Side-chain chemistry at a minibinder's interface with a STAS domain

The chemical problem at this site is that its nonpolar and polar groups lie side by side. Leucine, isoleucine and methionine share a largely helical surface with glutamine, histidine and charged residues, so a binder has to cover hydrocarbon while leaving the polar groups a partner or access to water. The target is a STAS domain-containing protein, possibly just one domain of it, and the binder is a helical miniprotein of 86 residues. All structures and outcomes here are computed predictions, untested by experiment.

Target sequence: MAARKAAEATLKLSPVLDLNEASALHGKLMTLRGAPLSVDASEVERIGALCAQVLMAGAKSWEEDGKPFGFARVSDAFDKTMKLIGVDIDHLLPKEMQK

Starting binder: SNILIEVYVKAAEEILQEKKDAGEDGSEDAKKLKAAVDRLAELNEGGDDSPEVNAEMDRLVDKILILEVKLGTLAQFLEKVHKKLQ

Predicted complex (target, then binder):
Amino acid sequence: MAARKAAEATLKLSPVLDLNEASALHGKLMTLRGAPLSVDASEVERIGALCAQVLMAGAKSWEEDGKPFGFARVSDAFDKTMKLIGVDIDHLLPKEMQK
Amino acid sequence: SNILIEVYVKAAEEILQEKKDAGEDGSEDAKKLKAAVDRLAELNEGGDDSPEVNAEMDRLVDKILILEVKLGTLAQFLEKVHKKLQ
Repeated sequence: MAARKAAEATLKLSPVLDLNEASALHGKLMTLRGAPLSVDASEVERIGALCAQVLMAGAKSWEEDGKPFGFARVSDAFDKTMKLIGVDIDHLLPKEMQK
Repeated sequence: SNILIEVYVKAAEEILQEKKDAGEDGSEDAKKLKAAVDRLAELNEGGDDSPEVNAEMDRLVDKILILEVKLGTLAQFLEKVHKKLQ
């Protein structure tokens, strides 16, 4: 049976996403590819640019697939880091957090 | 971890080569990008997993991304990384 009510997948990000976590994150995204994705970044305390890049490459892959990719929640640390390194995620945030 | 850093380095080296081919590699930002990419590659090849080296590699990854923004090459860089990750 192919039809399931919860077609949207979820991925909860670890509190620390440094260069050592990037391969696991990429692998999880590859496994989840093909379905809408909601990413929970609420517990992130630190994220490095490599993991940020993996997420953005993932977002592009979902866009190419025509599938939703978004953040259900983001921590202050996550949001601040993305802004500091110049990665624009506004369009991936919940509507009430967008400007 | 090493393989994703290697992807990141390779993509950035392609950007640098394109700048060199276009005669645009002399700017301060392009020189800073080359230095950061070369240092990141060196640290990655060394295989040192100490907290100090990991922190330096993290800073270099961040610096490289910021320099791609300054150089106007971020979109091309992200595309190269994306293609290599497939």

In the starting model, binder helix 1 lies against target L19, L50 and the stretch from A22 to H26. Helix 3 runs past target L19, A49 and I85, and helix 4 follows the target helix carrying Q53, K60 and E64. Each variant is built on the baseline, the best design so far, and compared with it.

Predicted binding to the target is preserved under L65F. The leucine, on helix 3, rests against target A49 and I85, and phenylalanine keeps those partners while reaching M56 as well. This nonpolar patch seems to accept either an aliphatic side chain or a ring, but the extra reach brings no clear benefit, and leucine stays.

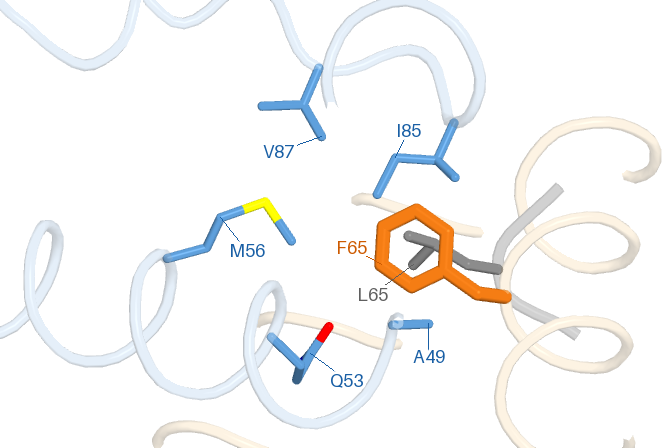
L65F near target A49, M56 and I85, with the old side chain gray, the new one orange and target residues blue. In every panel, a dashed line is a polar contact in that particular model; only those that persist from model to model count as bonds in the text.

With I66R, the modelled complex stays about as stable as before. Neither side chain at this helix 3 position makes a lasting contact with the target in this comparison, so the new charge can presumably remain in water. Binder D62 loses its hydrogen bond to the backbone of target A49, at no evident cost. The baseline keeps isoleucine.

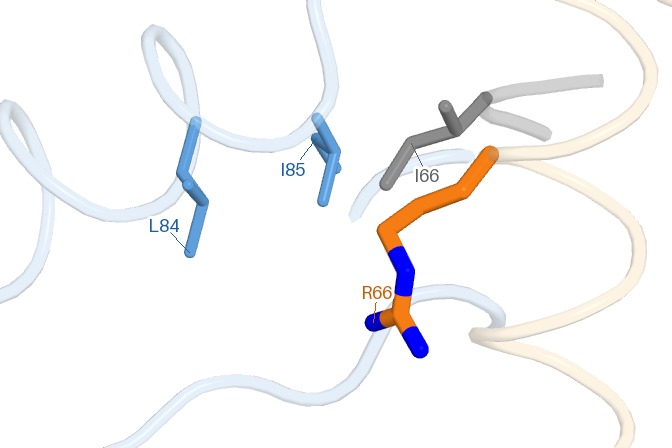
I66R, shown with target L84 and I85.

When D62W is present, the binder's grip on the target is expected to hold. The helix 3 aspartate touches target A49 and hydrogen-bonds to its backbone. Tryptophan gives up that bond and lies across target G48, A49 and I85. Added nonpolar contact may compensate for the lost polar one, and the substitution is not carried forward.

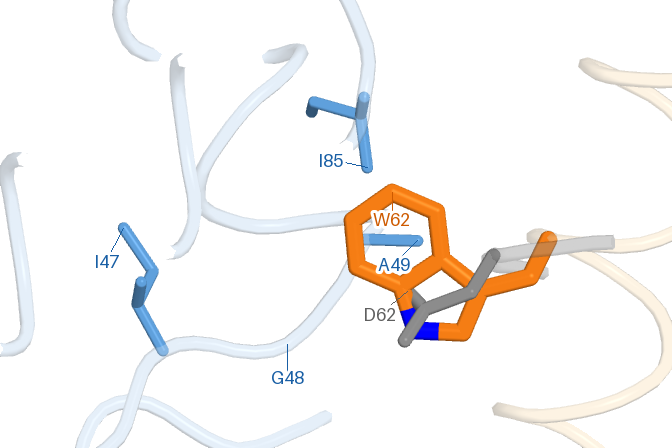
D62W, shown with target G48, A49 and I85.

Computed binding under H82Y is essentially unchanged. On helix 4, histidine sits against target K60, S61 and E64, with hydrogen bonds to E64 and the backbone of A57. Tyrosine keeps the same neighbours and the E64 bond, but touches A57 without bonding to it. One polar ring apparently stands in for another, and histidine remains.

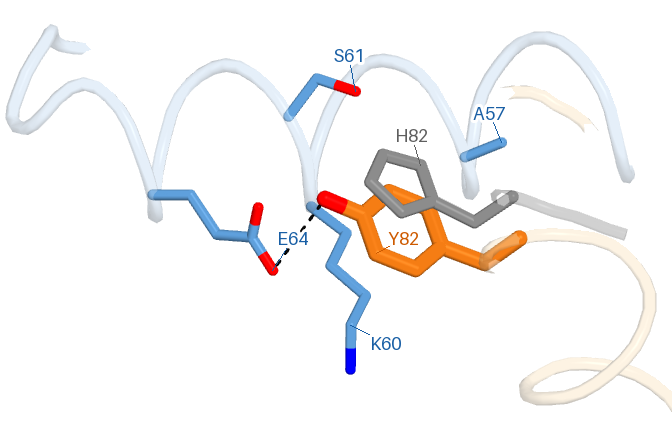
H82Y among target A57, K60, S61 and E64.

After E79D, the complex is predicted to stay intact as before. The helix 4 glutamate forms a salt bridge with target K60, whereas aspartate, a methylene shorter, finds no regular partner. Elsewhere, binder L85 leaves target H26 and binder N54 gains a hydrogen bond to target N20. Either the bridge is worth little, as is common near solvent, or these changes offset one another. Glutamate is retained.

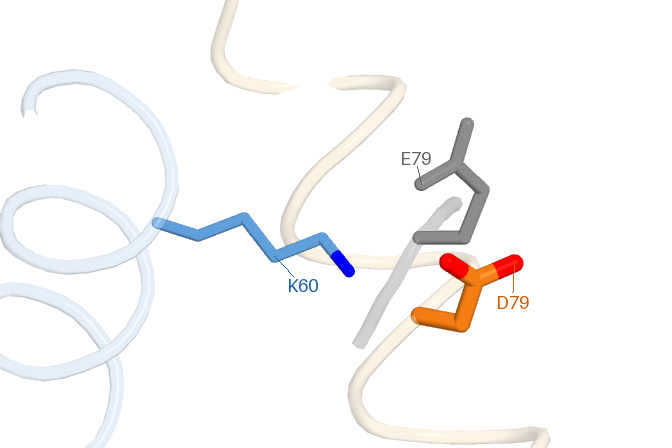
E79D, shown with target K60.

With Y8F in place, the modelled hold on the target is about the same. The helix 1 tyrosine lies against target L50 and Q53. Removing its hydroxyl drops the Q53 contact and leaves the ring on L50, which suggests that the hydroxyl is dispensable here. The starting design is still the baseline.

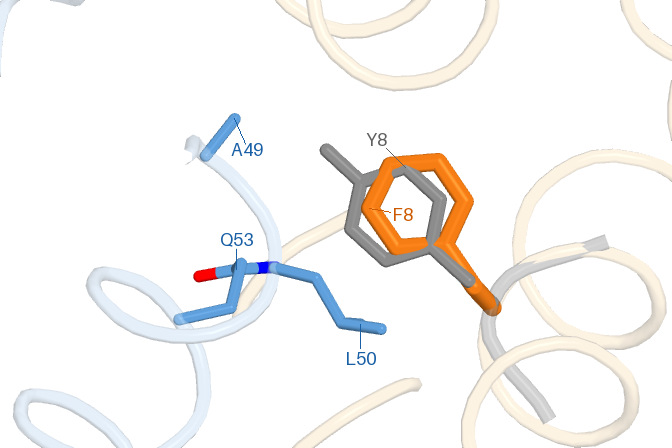
Y8F near target A49, L50 and Q53.

Predicted binding improves under I5V. Isoleucine on helix 1 touches target L19 and L50, while valine, also β-branched but a carbon smaller, touches only L19. A lost contact does not itself explain a gain, though the smaller residue may let the helix settle more comfortably against these leucines. I5V enters the baseline.

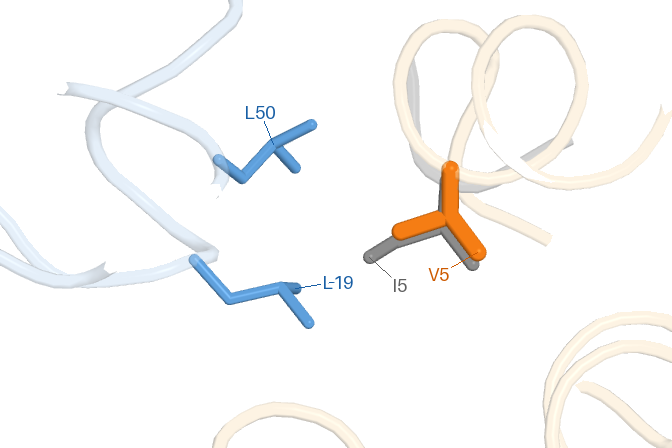
I5V beside target L19 and L50.

Owing to D58L, the modelled complex weakens. In the baseline, this helix 3 aspartate rests on target L19 and hydrogen-bonds to its backbone. Leucine has a similar branched shape but no side-chain acceptor, and it only grazes L19. Farther along the helix, binder V61 and D62 lose contact with target A49, including the bond from D62 to its backbone. The aspartate therefore seems to help seat this stretch of helix, and it stays.

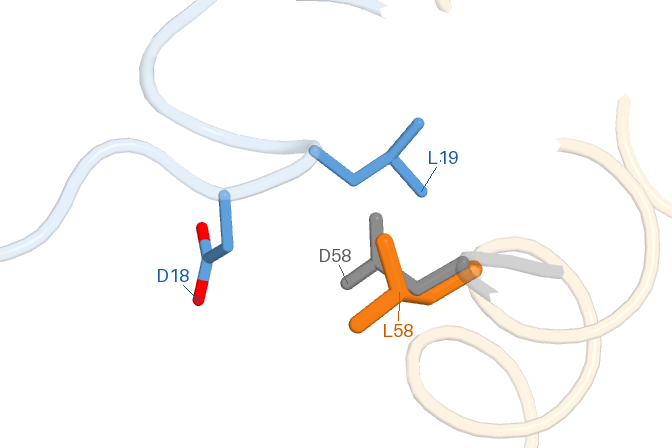
D58L beside target D18 and L19.

When L4F is present, the binder's hold is expected to loosen. The helix 1 leucine fits against target A22, S23 and L50 in the baseline. Phenylalanine keeps these and adds target H26, but neighbouring binder V5 comes off target L19. The ring may be too bulky to fit without displacing its own helix, so a longer list of contacts need not mean a better fit. Leucine is kept.

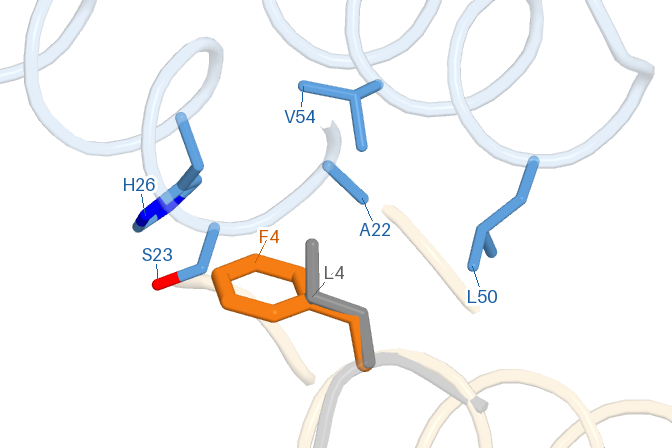
L4F among target A22, S23, H26 and L50.

Computed binding is impaired under Y8R. Arginine still meets target L50 and Q53, and even adds a hydrogen bond to Q53. Around it the interface rearranges: binder N54 bonds to target N20 and binder L65 reaches Q53, while binder L4, V81 and H82 lose their respective interactions with target S23, Q53 and S61, the last a hydrogen bond. Since phenylalanine is tolerated, a reasonable inference is that target L50 prefers a neutral ring to a flexible, charged chain. Tyrosine stays.

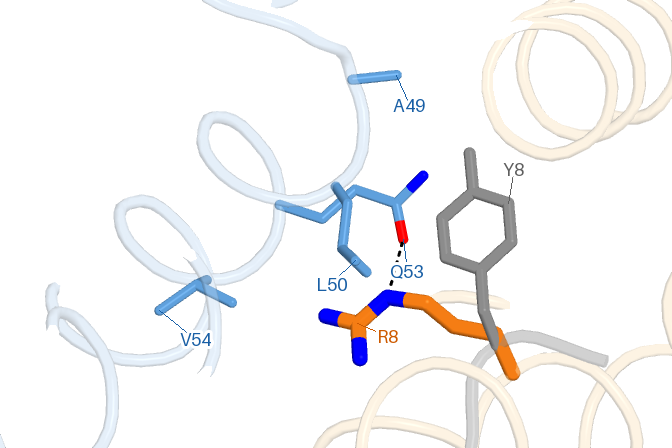
Y8R near target A49, L50, Q53 and V54.

With H82R, the predicted complex remains about as strong. Arginine keeps contact with target A57 and K60 but lacks the baseline histidine's hydrogen bonds to target S61, E64 and the A57 backbone. Shifts elsewhere may compensate, including binder D58 meeting target D18 and binder L85 moving from target H26 to V54. Taken with tyrosine, this suggests that no particular bonding pattern is essential here. The baseline is unchanged.

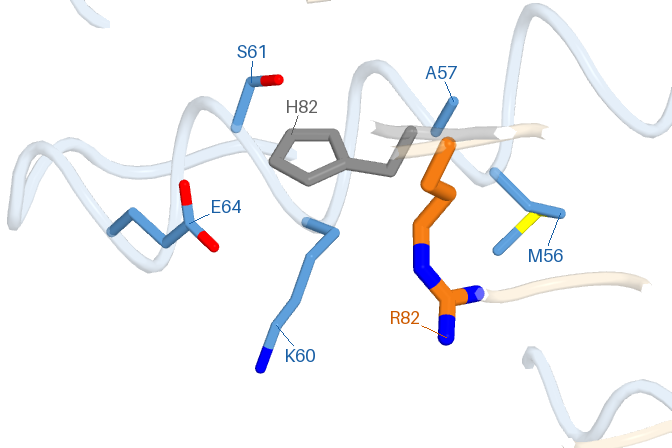
H82R among target A57, K60, S61 and E64.

With D49F present, the binder's grip is predicted to hold. This position lies in a binder loop, where neither aspartate nor phenylalanine consistently engages the target. The hydrogen bond from binder N54 to target N20 appears again, without a clear benefit. Even a drastic change of chemistry seems to matter little at this spot, and aspartate remains.

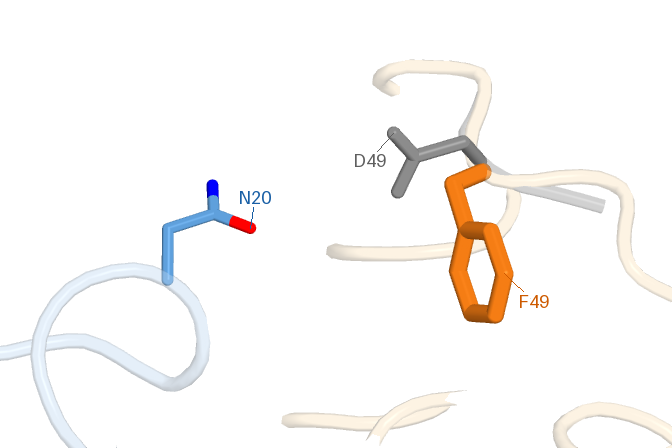
Binder substitution D49F, shown with target N20.

Modelled binding is preserved under N54T. The helix 3 asparagine only brushes target L19 and N20, and threonine brushes N20 alone. Binder H82 also loses its hydrogen bond to target S61. Position 54 behaves like a rim residue whose intermittent contacts contribute little, and the substitution is set aside.

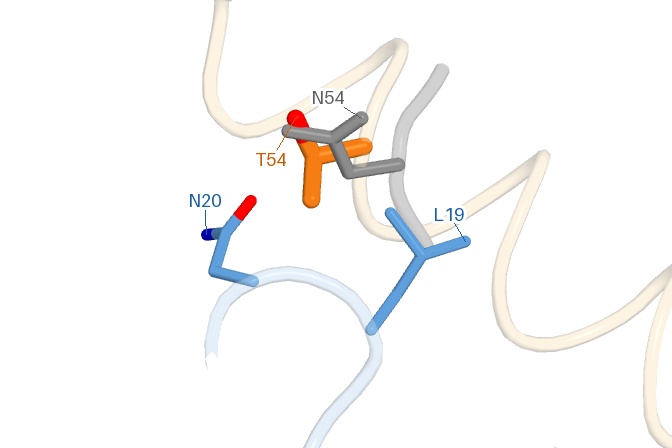
N54T near target L19 and N20.

Owing to D58Y, the complex is predicted to weaken severely. The binder can no longer be placed reliably on the target, so there are no new contacts to interpret. Tyrosine probably cannot reproduce the aspartate's close approach to the backbone of target L19. Read alongside leucine, it suggests that losing the short acceptor is costly and that extra bulk compounds the loss. The baseline keeps D58.

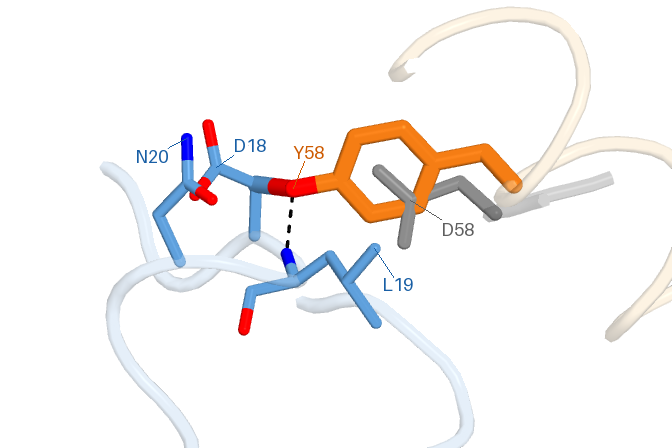
D58Y, shown with target D18, L19 and N20.

When I3V is present, the computed hold on the target stays much the same. Neither residue at this helix 1 position has a persistent target partner. Some contacts shift elsewhere, with binder H82 losing its bond to target S61 and binder N54 gaining one to target N20, but with no clear net effect. Isoleucine remains.

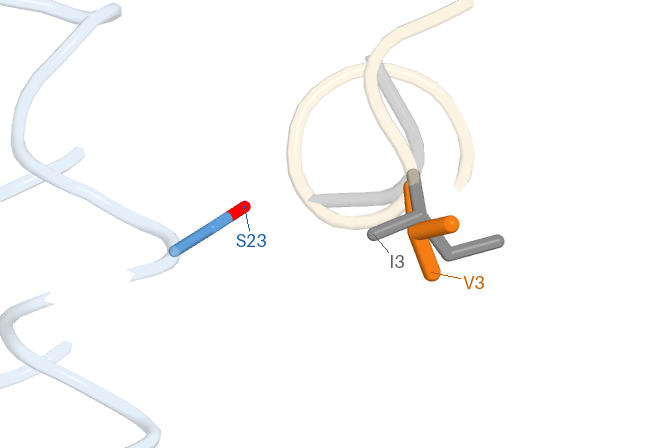
I3V, shown with target S23.

Predicted binding improves greatly under V61A. The helix 3 valine presses against target A49 and L50, whereas alanine scarcely reaches A49. Meanwhile binder D58 gains contact with target D18 and binder F77 with target Q53, although binder D62 packs less against A49. The valine may act as a spacer, its removal letting the surrounding residues close onto the target. V61A joins I5V in the baseline.

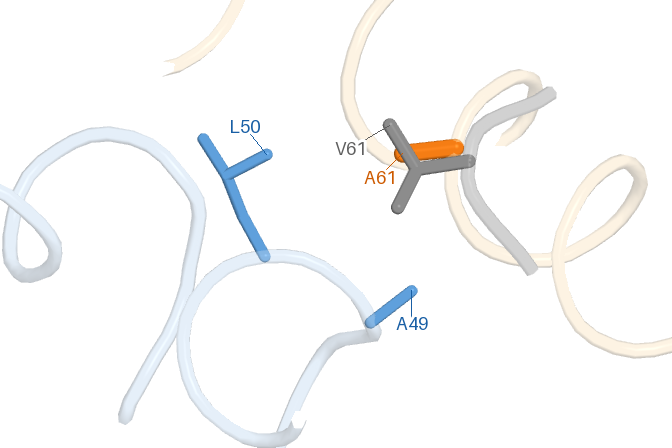
V61A beside target A49 and L50.

Owing to L78V, the modelled complex strengthens. In the current baseline, this helix 4 leucine contacts target Q53, M56 and P94. Valine keeps the nonpolar partners, M56 and P94, and withdraws from Q53. Valine is usually less favourable in a helix, so the gain more plausibly comes from fit, perhaps through less crowding around the glutamine. L78V is carried forward.

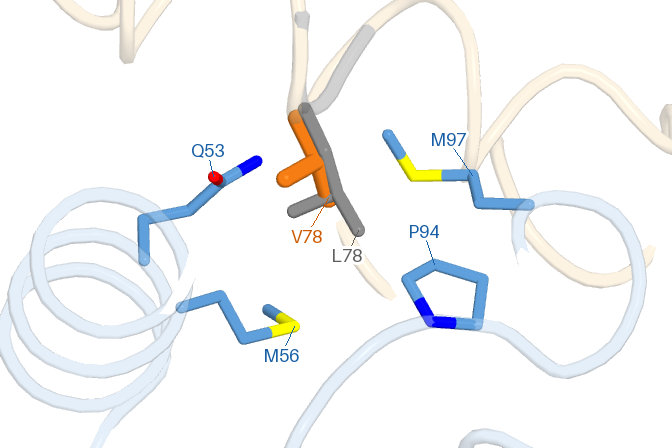
L78V among target Q53, M56, P94 and M97.

With V78A in place, the binder's grip is expected to hold. Alanine makes only glancing contact with target Q53 and M56, giving up the valine's packing on M56 and P94, and binder E79 loses its salt bridge to target K60. That this costs so little suggests that avoiding leucine's bulk matters more than making valine's contacts. Valine stays in the baseline.

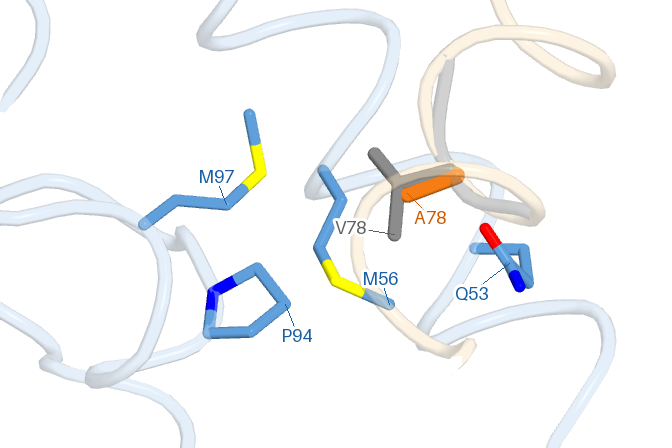
V78A among target Q53, M56, P94 and M97.

Computed binding is preserved under A75Y. The helix 4 alanine nestles against target P94, E96 and M97. Tyrosine, despite its size, touches only P94, while binder H82 gains packing against target S61. The ring may find room toward solvent, where it would add little. Alanine is retained.

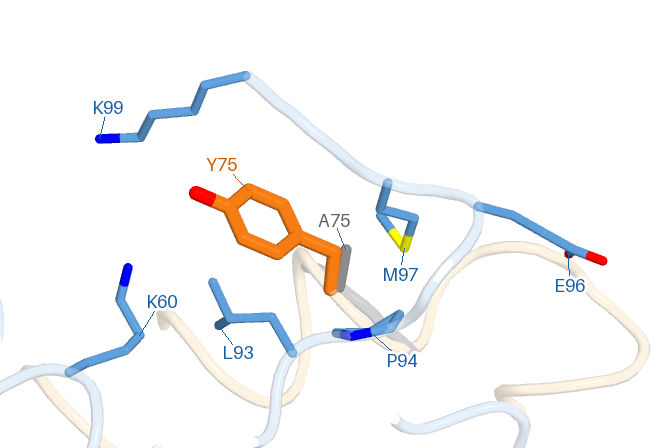
A75Y near target P94, E96 and M97.

The best design overall is I5V/V61A/L78V. It is predicted to bind far better than the starting design, and its interface is modelled with confidence.

Final binder: SNILVEVYVKAAEEILQEKKDAGEDGSEDAKKLKAAVDRLAELNEGGDDSPEVNAEMDRLADKILILEVKLGTLAQFVEKVHKKLQ

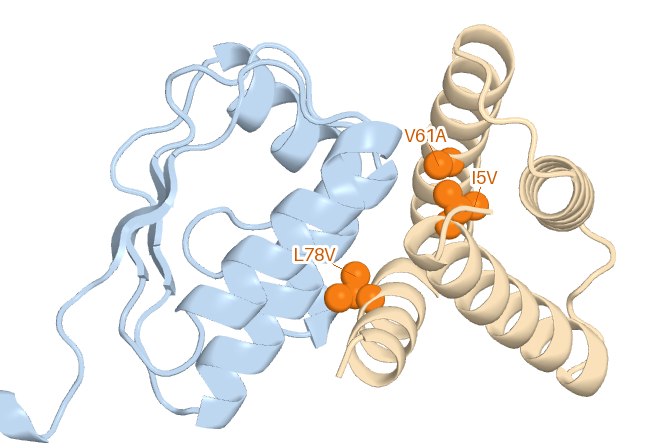
The whole final complex, with the target pale blue, the binder pale orange and the side chains of I5V/V61A/L78V as orange spheres.

What the predictions favor against this target is a nonpolar face with modest side chains in a few key places. The strongest preference is for alanine over valine at binder position 61, opposite target A49 and L50. Valine suits position 5, against target L19, and valine or alanine suits position 78, near target M56. Around these, the models favor leucine at 4 and a neutral aromatic ring at 8, both on target L50, and accept leucine or phenylalanine at 65, against target A49 and I85. Binder M57, V69, L74, F77, V81 and L85 also line the final interface, though their preferences are untested.

The clearest polar preference is for aspartate at binder position 58, which in the final model hydrogen-bonds to the backbone of target L19 and forms a salt bridge with target R46. Binder positions 62, 79 and 82 also make polar contacts but tolerate the replacements tried. The predictions argue against leucine and especially tyrosine at 58, phenylalanine at 4 and arginine at 8, and they give no reason to enlarge a side chain merely so that it touches more of the target.